# Substitutions in a nanobody against a bdelloid U-box protein

The target was a U-box domain-containing protein from Bdelloidea, possibly a single domain of it.

Target sequence: MLAAFSGENLPTSITTRIPDALLCPITSDLFEDPVLAEDGHTYERQAIVQWIRQNGTSPITREPLHEKNLRTNYTIRKLVEELHLNNSLVS

Starting nanobody, numbered sequentially along the chain: QVQLQESGGGLVQPGGSLRLSCAASGSLADYGILGWYRQPPGKQREWVATIIGRTTTDYADSVKGRFAISRDNAKNTVYLQMNDLKPEDTAVYYCNARRGFRESWGQGTQVTVSS

The predicted pose of the binder on its target:
Amino acid sequence: MLAAFSGENLPTSITTRIPDALLCPITSDLFEDPVLAEDGHTYERQAIVQWIRQNGTSPITREPLHEKNLRTNYTIRKLVEELHLNNSLVS
Amino acid sequence: QVQLQESGGGLVQPGGSLRLSCAASGSLADYGILGWYRQPPGKQREWVATIIGRTTTDYADSVKGRFAISRDNAKNTVYLQMNDLKPEDTAVYYCNARRGFRESWGQGTQVTVSS
């Protein structure tokens, strides 16, 4: 479960303050346009669309995925937006 | 691109356990998706388990509760702990690492579950 975001910085012994759940499995970057795929995983839209067009299957399960069934993950988008706001307030 | 080598396979009785290791020739730190796949005799390669990032795991239904994937970036190694093994788990097991659109496969290690 993701912890609620706060204005506090993580300890310096952690090289990133970004929870894994907010990073795209394909790009390893913070989500900009997170989409939920049929495999139950969330990806960056541009990355998973490119993957599907090349392979037609999940990068993880290898089961078929369809571009038309990608749906915006509003919960993840909101969490990323809150992370940006917290970083702006702290900096 | 890293090179991957599996080890730890072998012959085991039903109900037994094995731990597979996948050693990488270089750093796995930038590989966001690491996984295990298997090819049973006469069948297509099928997904077994994946670790995404540091801690997020997912499993094929057939192995949930029996198998556990983990990674140790300091050792550049991915593990698959296999418990309560069944004859249906007999396969060549392959390690996979993905960074972006690049992926690497190991050569495989044979697991045979037989009485």

Every structure and binding effect described here was computed, and none was measured.

1. The predicted grip of the Arg54Asp mutant on the target neither tightened nor loosened appreciably. In the binder's CDR2, Arg54 had packed against the target's Asp20 and formed a salt bridge with it. Aspartate kept only a backbone hydrogen bond and brought two negative charges together. That so little changed suggested the salt bridge was worth little, and we stayed with the starting design.

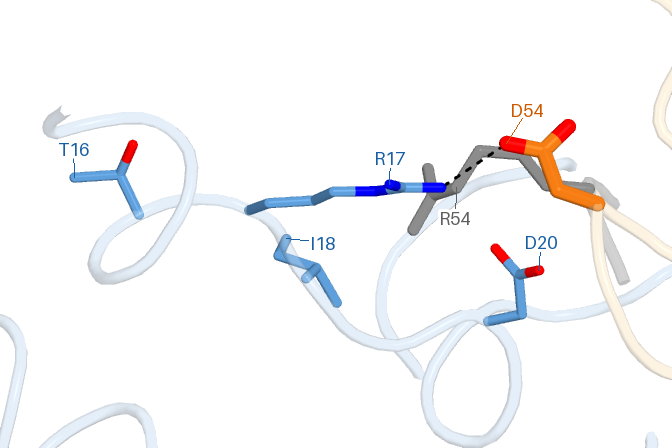
Arg54Asp near the target's Arg17 and Asp20, with the old side chain gray, the new one orange and target residues blue. The close-ups each come from a single predicted structure, whose polar contacts are dashed; some don't hold up in repeat predictions, and the text doesn't count them.

2. Honestly, the Gly32Asn mutant looked like an improvement in predicted binding. Gly32, in CDR1, had only grazed the target's Pro25 and Ser28, whereas asparagine hydrogen-bonded to the backbone of Pro25. A small amide suits exposed loop backbone, and the new bond apparently outweighed two lost packing contacts, from the binder's Ile33 to the target's Ile60 and from its Ile52 to the target's His41. This became the best design so far.

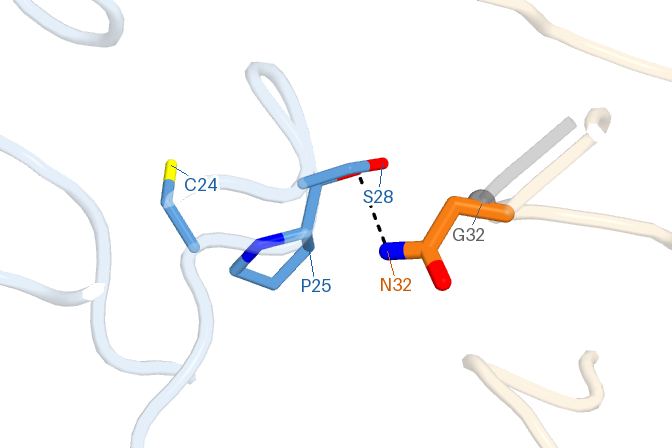
Gly32Asn beside the target's Cys24, Pro25 and Ser28.

3. Following Arg98Leu, predicted binding was enhanced. Arg98, in CDR3, had packed on the target's Trp51 and Pro59 and hydrogen-bonded to the Pro59 backbone; leucine kept just the Trp51 contact. So why the gain? In the starting design, Arg98 had sat close to the target's Arg62, and leucine probably removed that repulsion while offering the tryptophan a nonpolar partner. We carried Leu98 forward alongside Asn32.

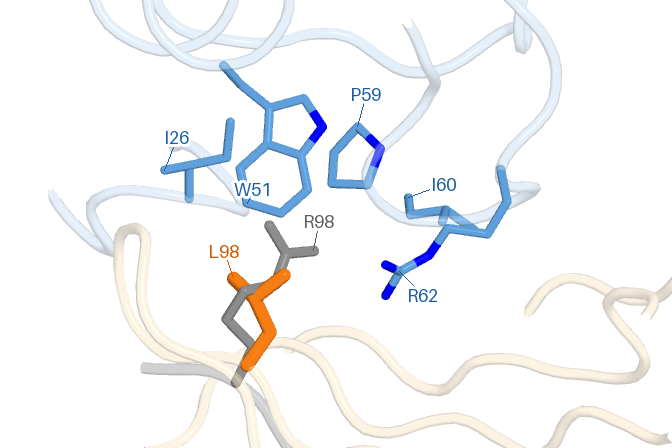
Arg98Leu among the target's Trp51, Pro59 and Arg62.

4. After Asp58Ser + Leu98Asn + Phe101His, computed affinity fell sharply relative to the best design so far. Ser58, in CDR2, lost the hydrogen bond to the target's His41, while Asn98 still touched its Trp51. In CDR3, Phe101 had covered the target's Ile26, Ala47, Gln50 and Trp51, but histidine contacted only Gln50 and Gln54, hydrogen-bonding to both. The binder's Gly100 also lost its backbone bond to the target's Ile26, although its Thr55 gained a bond to Asp20. Polar groups on a hydrophobic patch were a plausible cause, but no single substitution could be blamed.

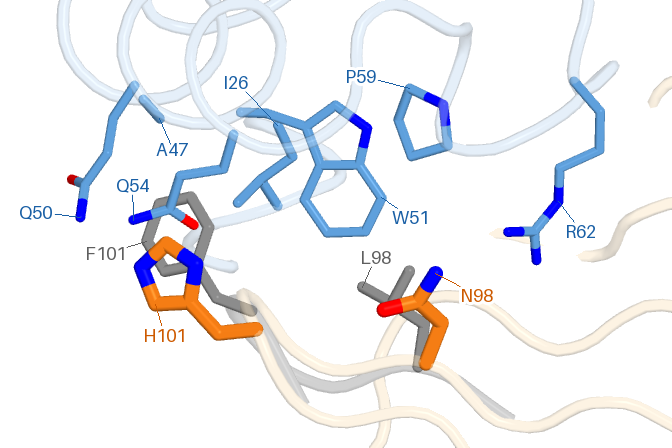
Phe101His and Leu98Asn near the target's Ile26, Gln50, Trp51 and Gln54.

5. What Phe101Arg produced was much weaker predicted binding. Arginine gave up all of the phenylalanine's packing for one hydrogen bond to the target's Gln54, and the binder's Arg54 lost its salt bridge too. This substitution came alone, so it argued more directly that the surface around the target's Trp51 needed nonpolar cover.

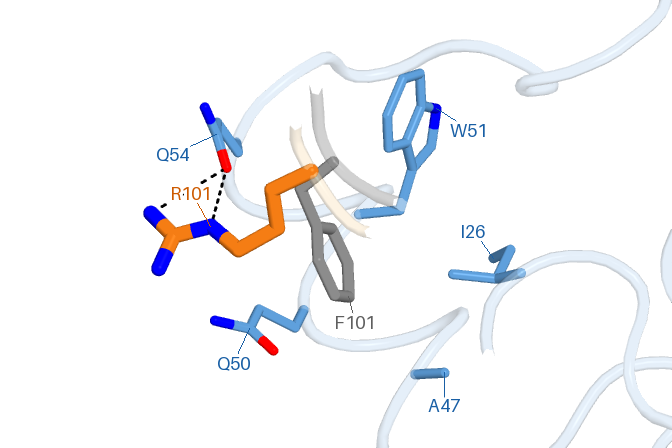
Phe101Arg beside the target's Ile26, Gln50, Trp51 and Gln54.

6. The modelled grip of the Gly53Asn mutant stayed about the same. Glycine at this CDR2 position had hardly reached the target's Asp20, and asparagine packed against it. The binder's Asn32 gained hydrogen bonds to the target's Ser28 and Ile26 backbone, and its Thr55 gained a backbone bond to Asp20. The extra contacts brought no clear benefit, so Gly53 stayed.

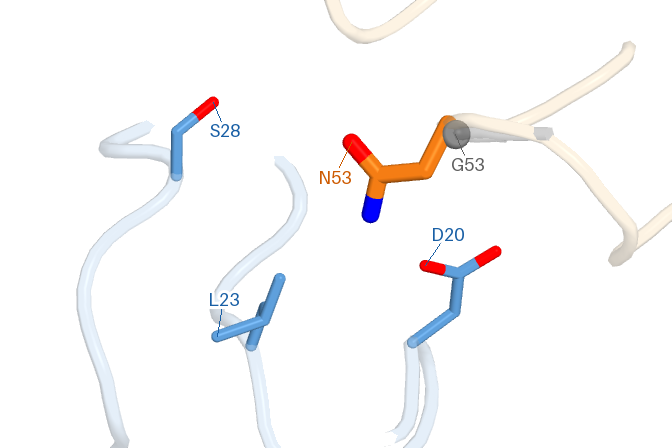
Gly53Asn near the target's Asp20, Leu23 and Ser28.

7. The Ile33Arg + Gly53Leu + Gly100Ala mutant looked like a long step backward in predicted binding, and it docked differently. Arg33, in CDR1, traded packing on the target's Pro25 for a hydrogen bond to its Ser28 backbone. Leu53 lay against the target's Leu30, Leu83, His84 and Asn87. Ala100 made a backbone bond to the target's Asp29, replacing glycine's bond to Ile26. With the whole binder displaced, we could not tell which substitution was responsible.

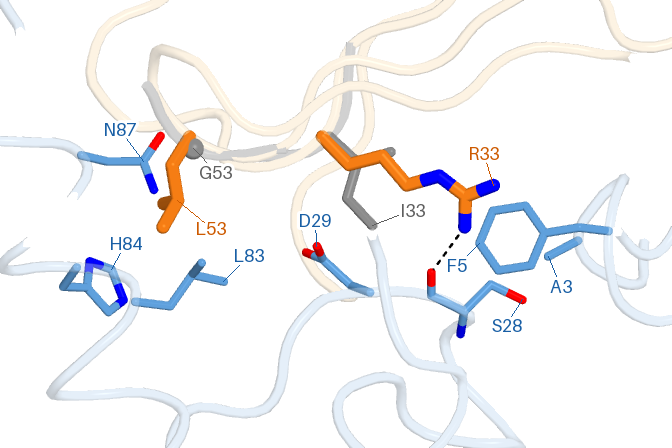
Ile33Arg and Gly53Leu with the target's Ser28, Leu83, His84 and Asn87, the old binder laid onto the new pose.

8. Following Leu34Val, predicted binding was essentially unaltered. Neither side chain at this CDR1 position made steady contact with the target, so a conservative swap presumably had little to affect. We kept leucine.

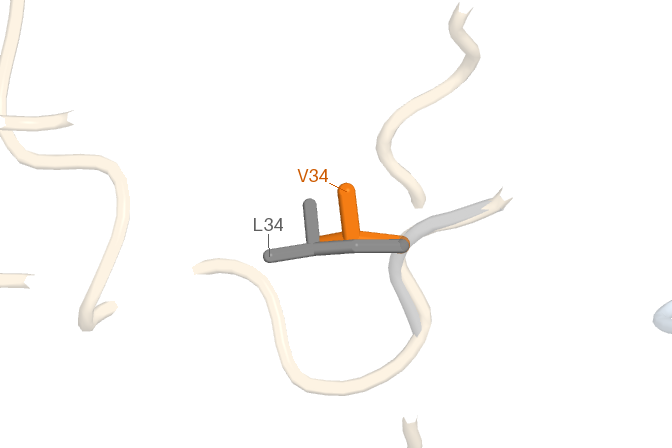
Leu34Val, with no target residue close enough to draw.

9. With Asp58Ser on its own, computed affinity held near that of the best design so far. Aspartate had packed on and hydrogen-bonded to His41, in a strand of the target, while serine scarcely touched it. That contact therefore seemed dispensable, which shifted suspicion for mutant 4 toward its CDR3 substitutions. Asp58 was retained.

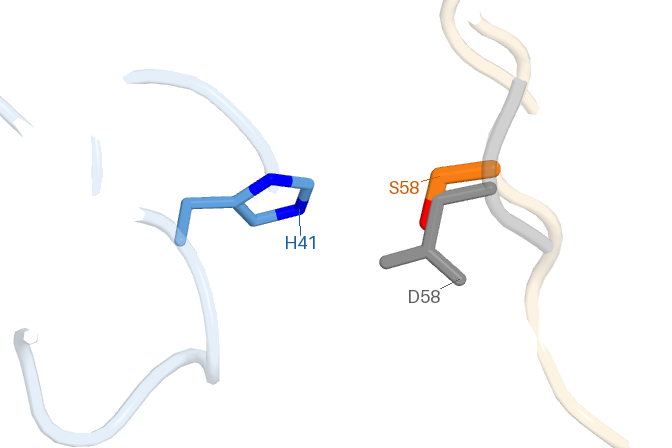
Asp58Ser beside the target's His41.

10. What Asn32Asp + Ile33Leu + Glu103Tyr produced was far weaker predicted binding, with no reliable docking arrangement and hence no new contacts to read. Before, the binder's Asn32 and Ile33 had engaged the target's Pro25, and Glu103, in CDR3, had formed a salt bridge with its Arg62. Aspartate lacks asparagine's hydrogen-bond donor and tyrosine lacks glutamate's charge, so either loss might have mattered.

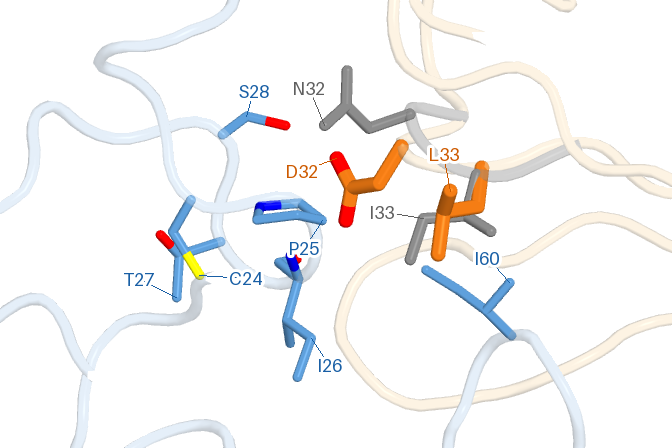
Asn32Asp and Ile33Leu near the target's Pro25, Ser28 and Ile60, the mutant laid onto the earlier design's pose.

11. The predicted grip of the Ile33Phe + Arg54Trp + Glu103Tyr mutant loosened greatly, and again the model could not place the binder with confidence. Aromatic rings replaced the isoleucine on the target's Pro25 and the two residues that had paired with its Asp20 and Arg62. Crowding or lost charge pairing could have been responsible. Glu103Tyr was shared with mutant 10, which was suggestive but did not isolate it.

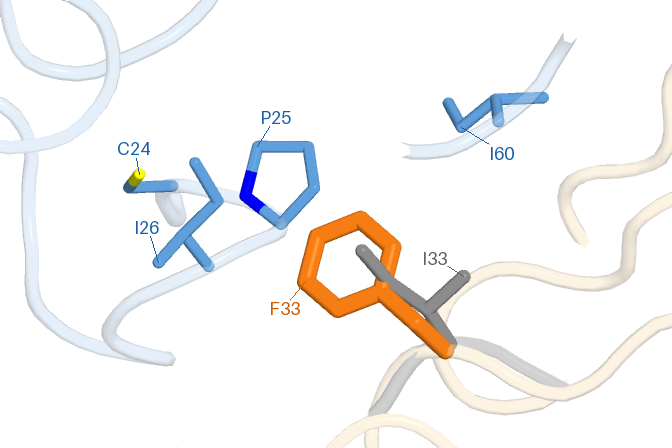
Ile33Phe near the target's Pro25, Ile26 and Ile60, the mutant laid onto the earlier design's pose.

12. The Asn32Tyr mutant looked like a step backward in predicted binding. Tyrosine packed on the target's Leu23, Pro25 and Ser28 but lost the hydrogen bond to the Pro25 backbone. This loop apparently rewarded a compact, well-placed polar group more than a broad ring.

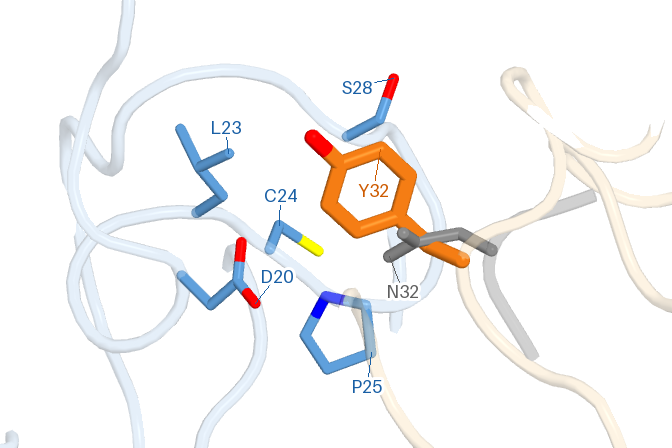
Asn32Tyr against the target's Leu23, Pro25 and Ser28.

13. Following Ile33Phe + Phe101Ser + Glu103Trp, predicted binding was severely reduced, and no dependable pose emerged. The mutant put a ring where isoleucine had met the target's Pro25, removed the nonpolar cover from its Trp51 and took away the acidic partner of its Arg62. Any of these could have contributed.

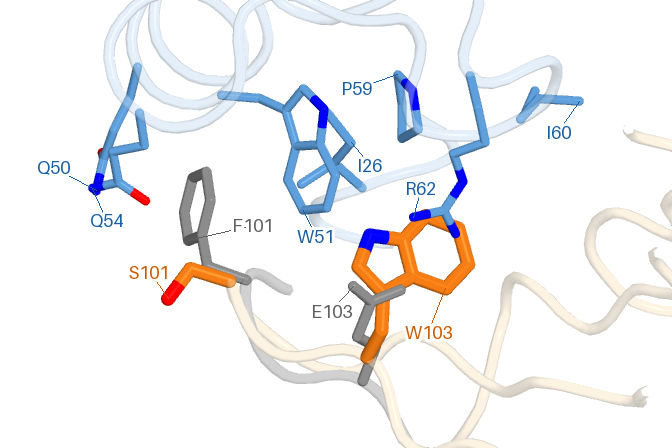
Phe101Ser and Glu103Trp near the target's Trp51 and Arg62, the mutant laid onto the earlier design's pose.

14. After Asp58Asn, computed affinity decreased relative to the best design so far. Asparagine still packed on the target's His41 but no longer hydrogen-bonded to it, and the binder's Arg54 lost its salt bridge with the target's Asp20. Yet serine had shed the same hydrogen bond and charge without clear cost, and mutant 1 had managed without that salt bridge. The contacts did not explain this result.

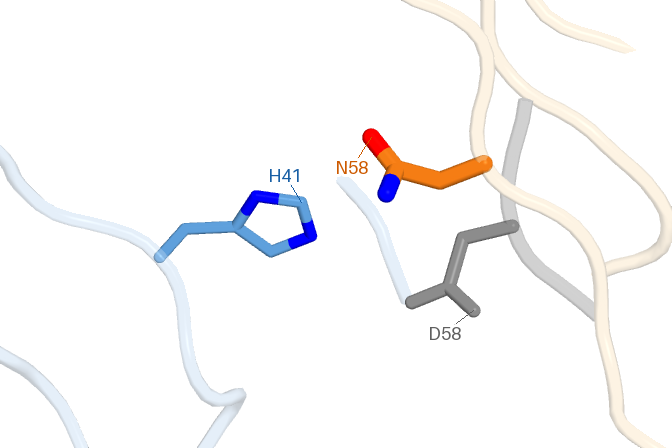
Asp58Asn beside the target's His41.

15. What Ile33Pro produced was weaker predicted binding. Proline packed on the target's Pro25 as isoleucine had, and the binder's Arg54 again lost its salt bridge. The contacts offered little explanation, but proline restricts the backbone and removes an amide hydrogen, so it may have disturbed CDR1 right next to Asn32.

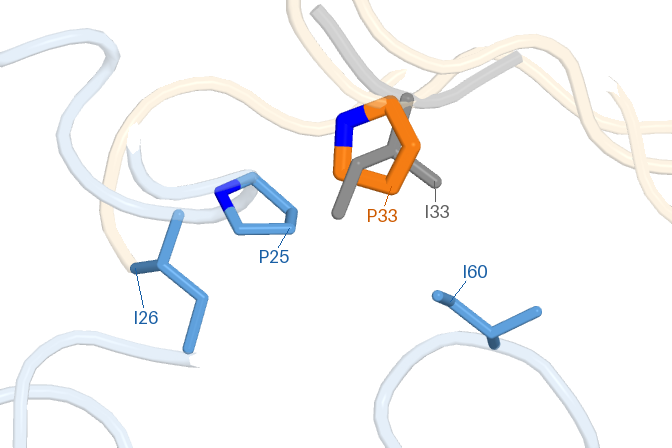
Ile33Pro near the target's Pro25, Ile26 and Ile60.

16. The predicted grip of the Ile33Leu + Arg54Glu + Phe101Leu mutant tightened. Leu33 reached the target's Ile60 as well as Pro25. Arg54 had paired with the target's Asp20 while sitting near the like charge of its Arg17; glutamate instead formed a salt bridge with Arg17 and kept the backbone bond to Asp20. Leu101 no longer packed on the target's Ile26 and Ala47 but still covered Gln50 and Trp51. Elsewhere, the binder's Asn32 moved its hydrogen bond from the target's Pro25 backbone to that of Cys24 and added a backbone bond to Ser28. Framework Tyr37 gained a bond to the target's Pro59 backbone, while the binder's Ile52 and Asn96 lost contacts with the target's Ile60 and Arg62, respectively. No substitution could take sole credit, and all three entered the best design so far.

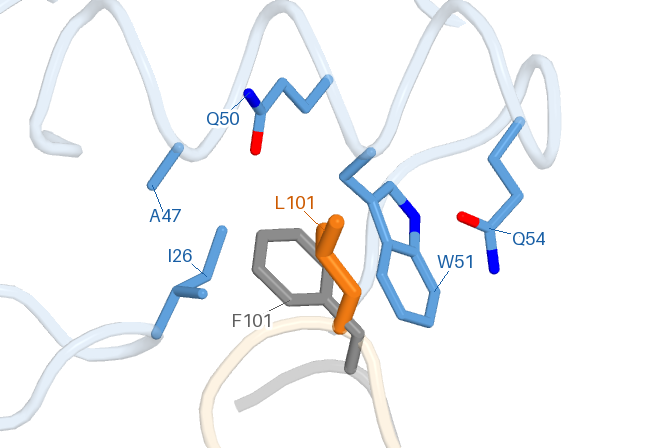
Phe101Leu beside the target's Ile26, Ala47, Gln50 and Trp51.

17. Honestly, the Asn32Leu mutant looked like a major step backward in predicted binding, leaving the binder without a trustworthy pose. Asparagine had packed on the target's Pro25 and Ser28 and hydrogen-bonded to Ser28 and the Cys24 backbone. Leucine is similar in size but has no polar side-chain group, which pointed to the amide as the important feature.

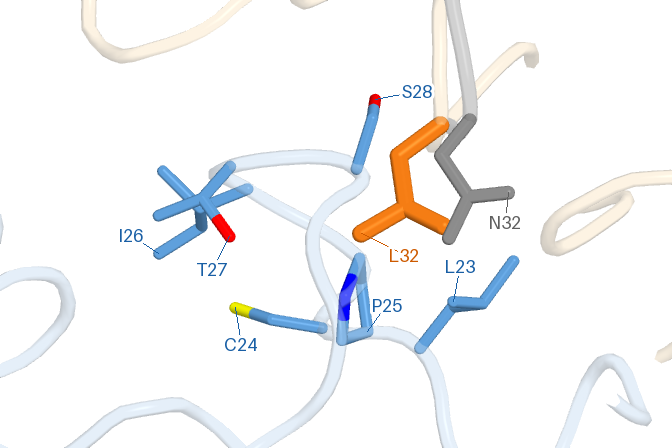
Asn32Leu near the target's Cys24, Pro25 and Ser28, the mutant laid onto the earlier design's pose.

18. Following Asn32Trp, predicted binding was greatly reduced, and the docking was again uncertain. Tryptophan can donate a hydrogen bond, but its large, rigid ring probably could not take the amide's place against the target's Cys24 backbone. That agreed with the earlier result for tyrosine.

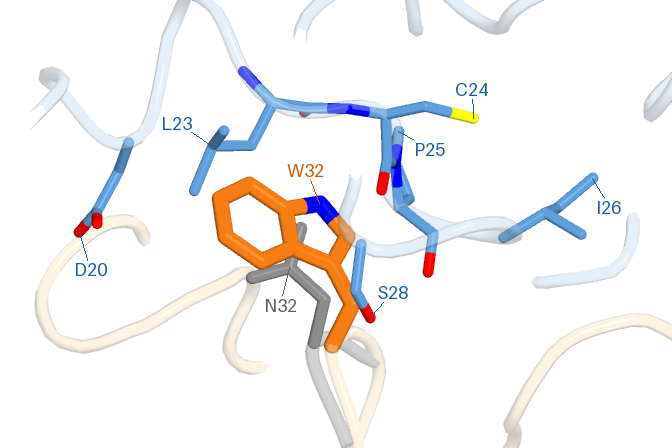
Asn32Trp near the target's Leu23, Cys24, Pro25 and Ser28, the mutant laid onto the earlier design's pose.

19. After Gly100Pro, computed affinity dropped steeply relative to the best design so far. Glycine had made a backbone-to-backbone hydrogen bond with the target's Ile26, whereas proline only packed on Ile26 and Thr27. The binder's Leu101 came off the target's Trp51, and its Asn32 lost the bond to Ser28 while regaining one to the Pro25 backbone. Rigid and lacking an amide hydrogen, proline probably both broke the Ile26 bond and reshaped CDR3.

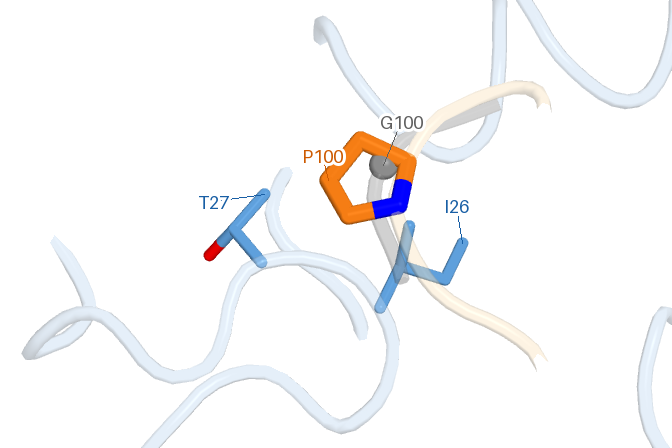
Gly100Pro against the target's Ile26 and Thr27.

The best design overall was therefore mutant 16, carrying Gly32Asn + Ile33Leu + Arg54Glu + Arg98Leu + Phe101Leu. It was predicted to bind far better than the starting nanobody, through a confidently modelled interface.

Final sequence: QVQLQESGGGLVQPGGSLRLSCAASGSLADYNLLGWYRQPPGKQREWVATIIGETTTDYADSVKGRFAISRDNAKNTVYLQMNDLKPEDTAVYYCNALRGLRESWGQGTQVTVSS

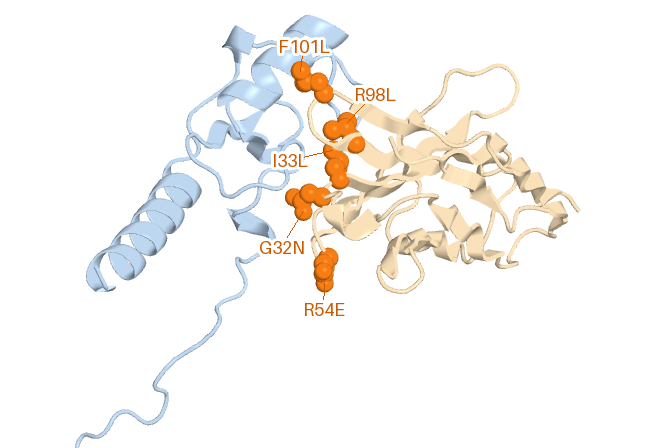
The whole final complex, with the target pale blue, the binder pale orange and side chains that differ from the start as orange spheres.

So what did this target want? The predictions favored hydrogen bonds to its loop from Cys24 to Ser28, supplied by a compact amide at binder position 32 and the backbone of Gly100. They also favored nonpolar cover for its Trp51, with leucine at binder position 98 and leucine or phenylalanine at 101. The target's Pro25 and Ile60 were met by a branched aliphatic side chain at binder position 33, supported by the binder's Trp47, Thr50 and Ile52, which were never varied.

The target's Arg62 was held by the binder's Tyr37 and Glu103. Every mutant that replaced Glu103 fared much worse in the predictions, though always with other substitutions present. Glutamate at binder position 54 complemented the target's Arg17, but its own contribution was not isolated. Binder positions 34, 53 and 58 tolerated valine, asparagine and serine, respectively, without clear gain.

Finally, the predictions argued against leucine or aromatic rings at binder position 32, proline at 33 or 100, asparagine at 58, arginine at 98 or 101, and probably other polar side chains over the target's Trp51.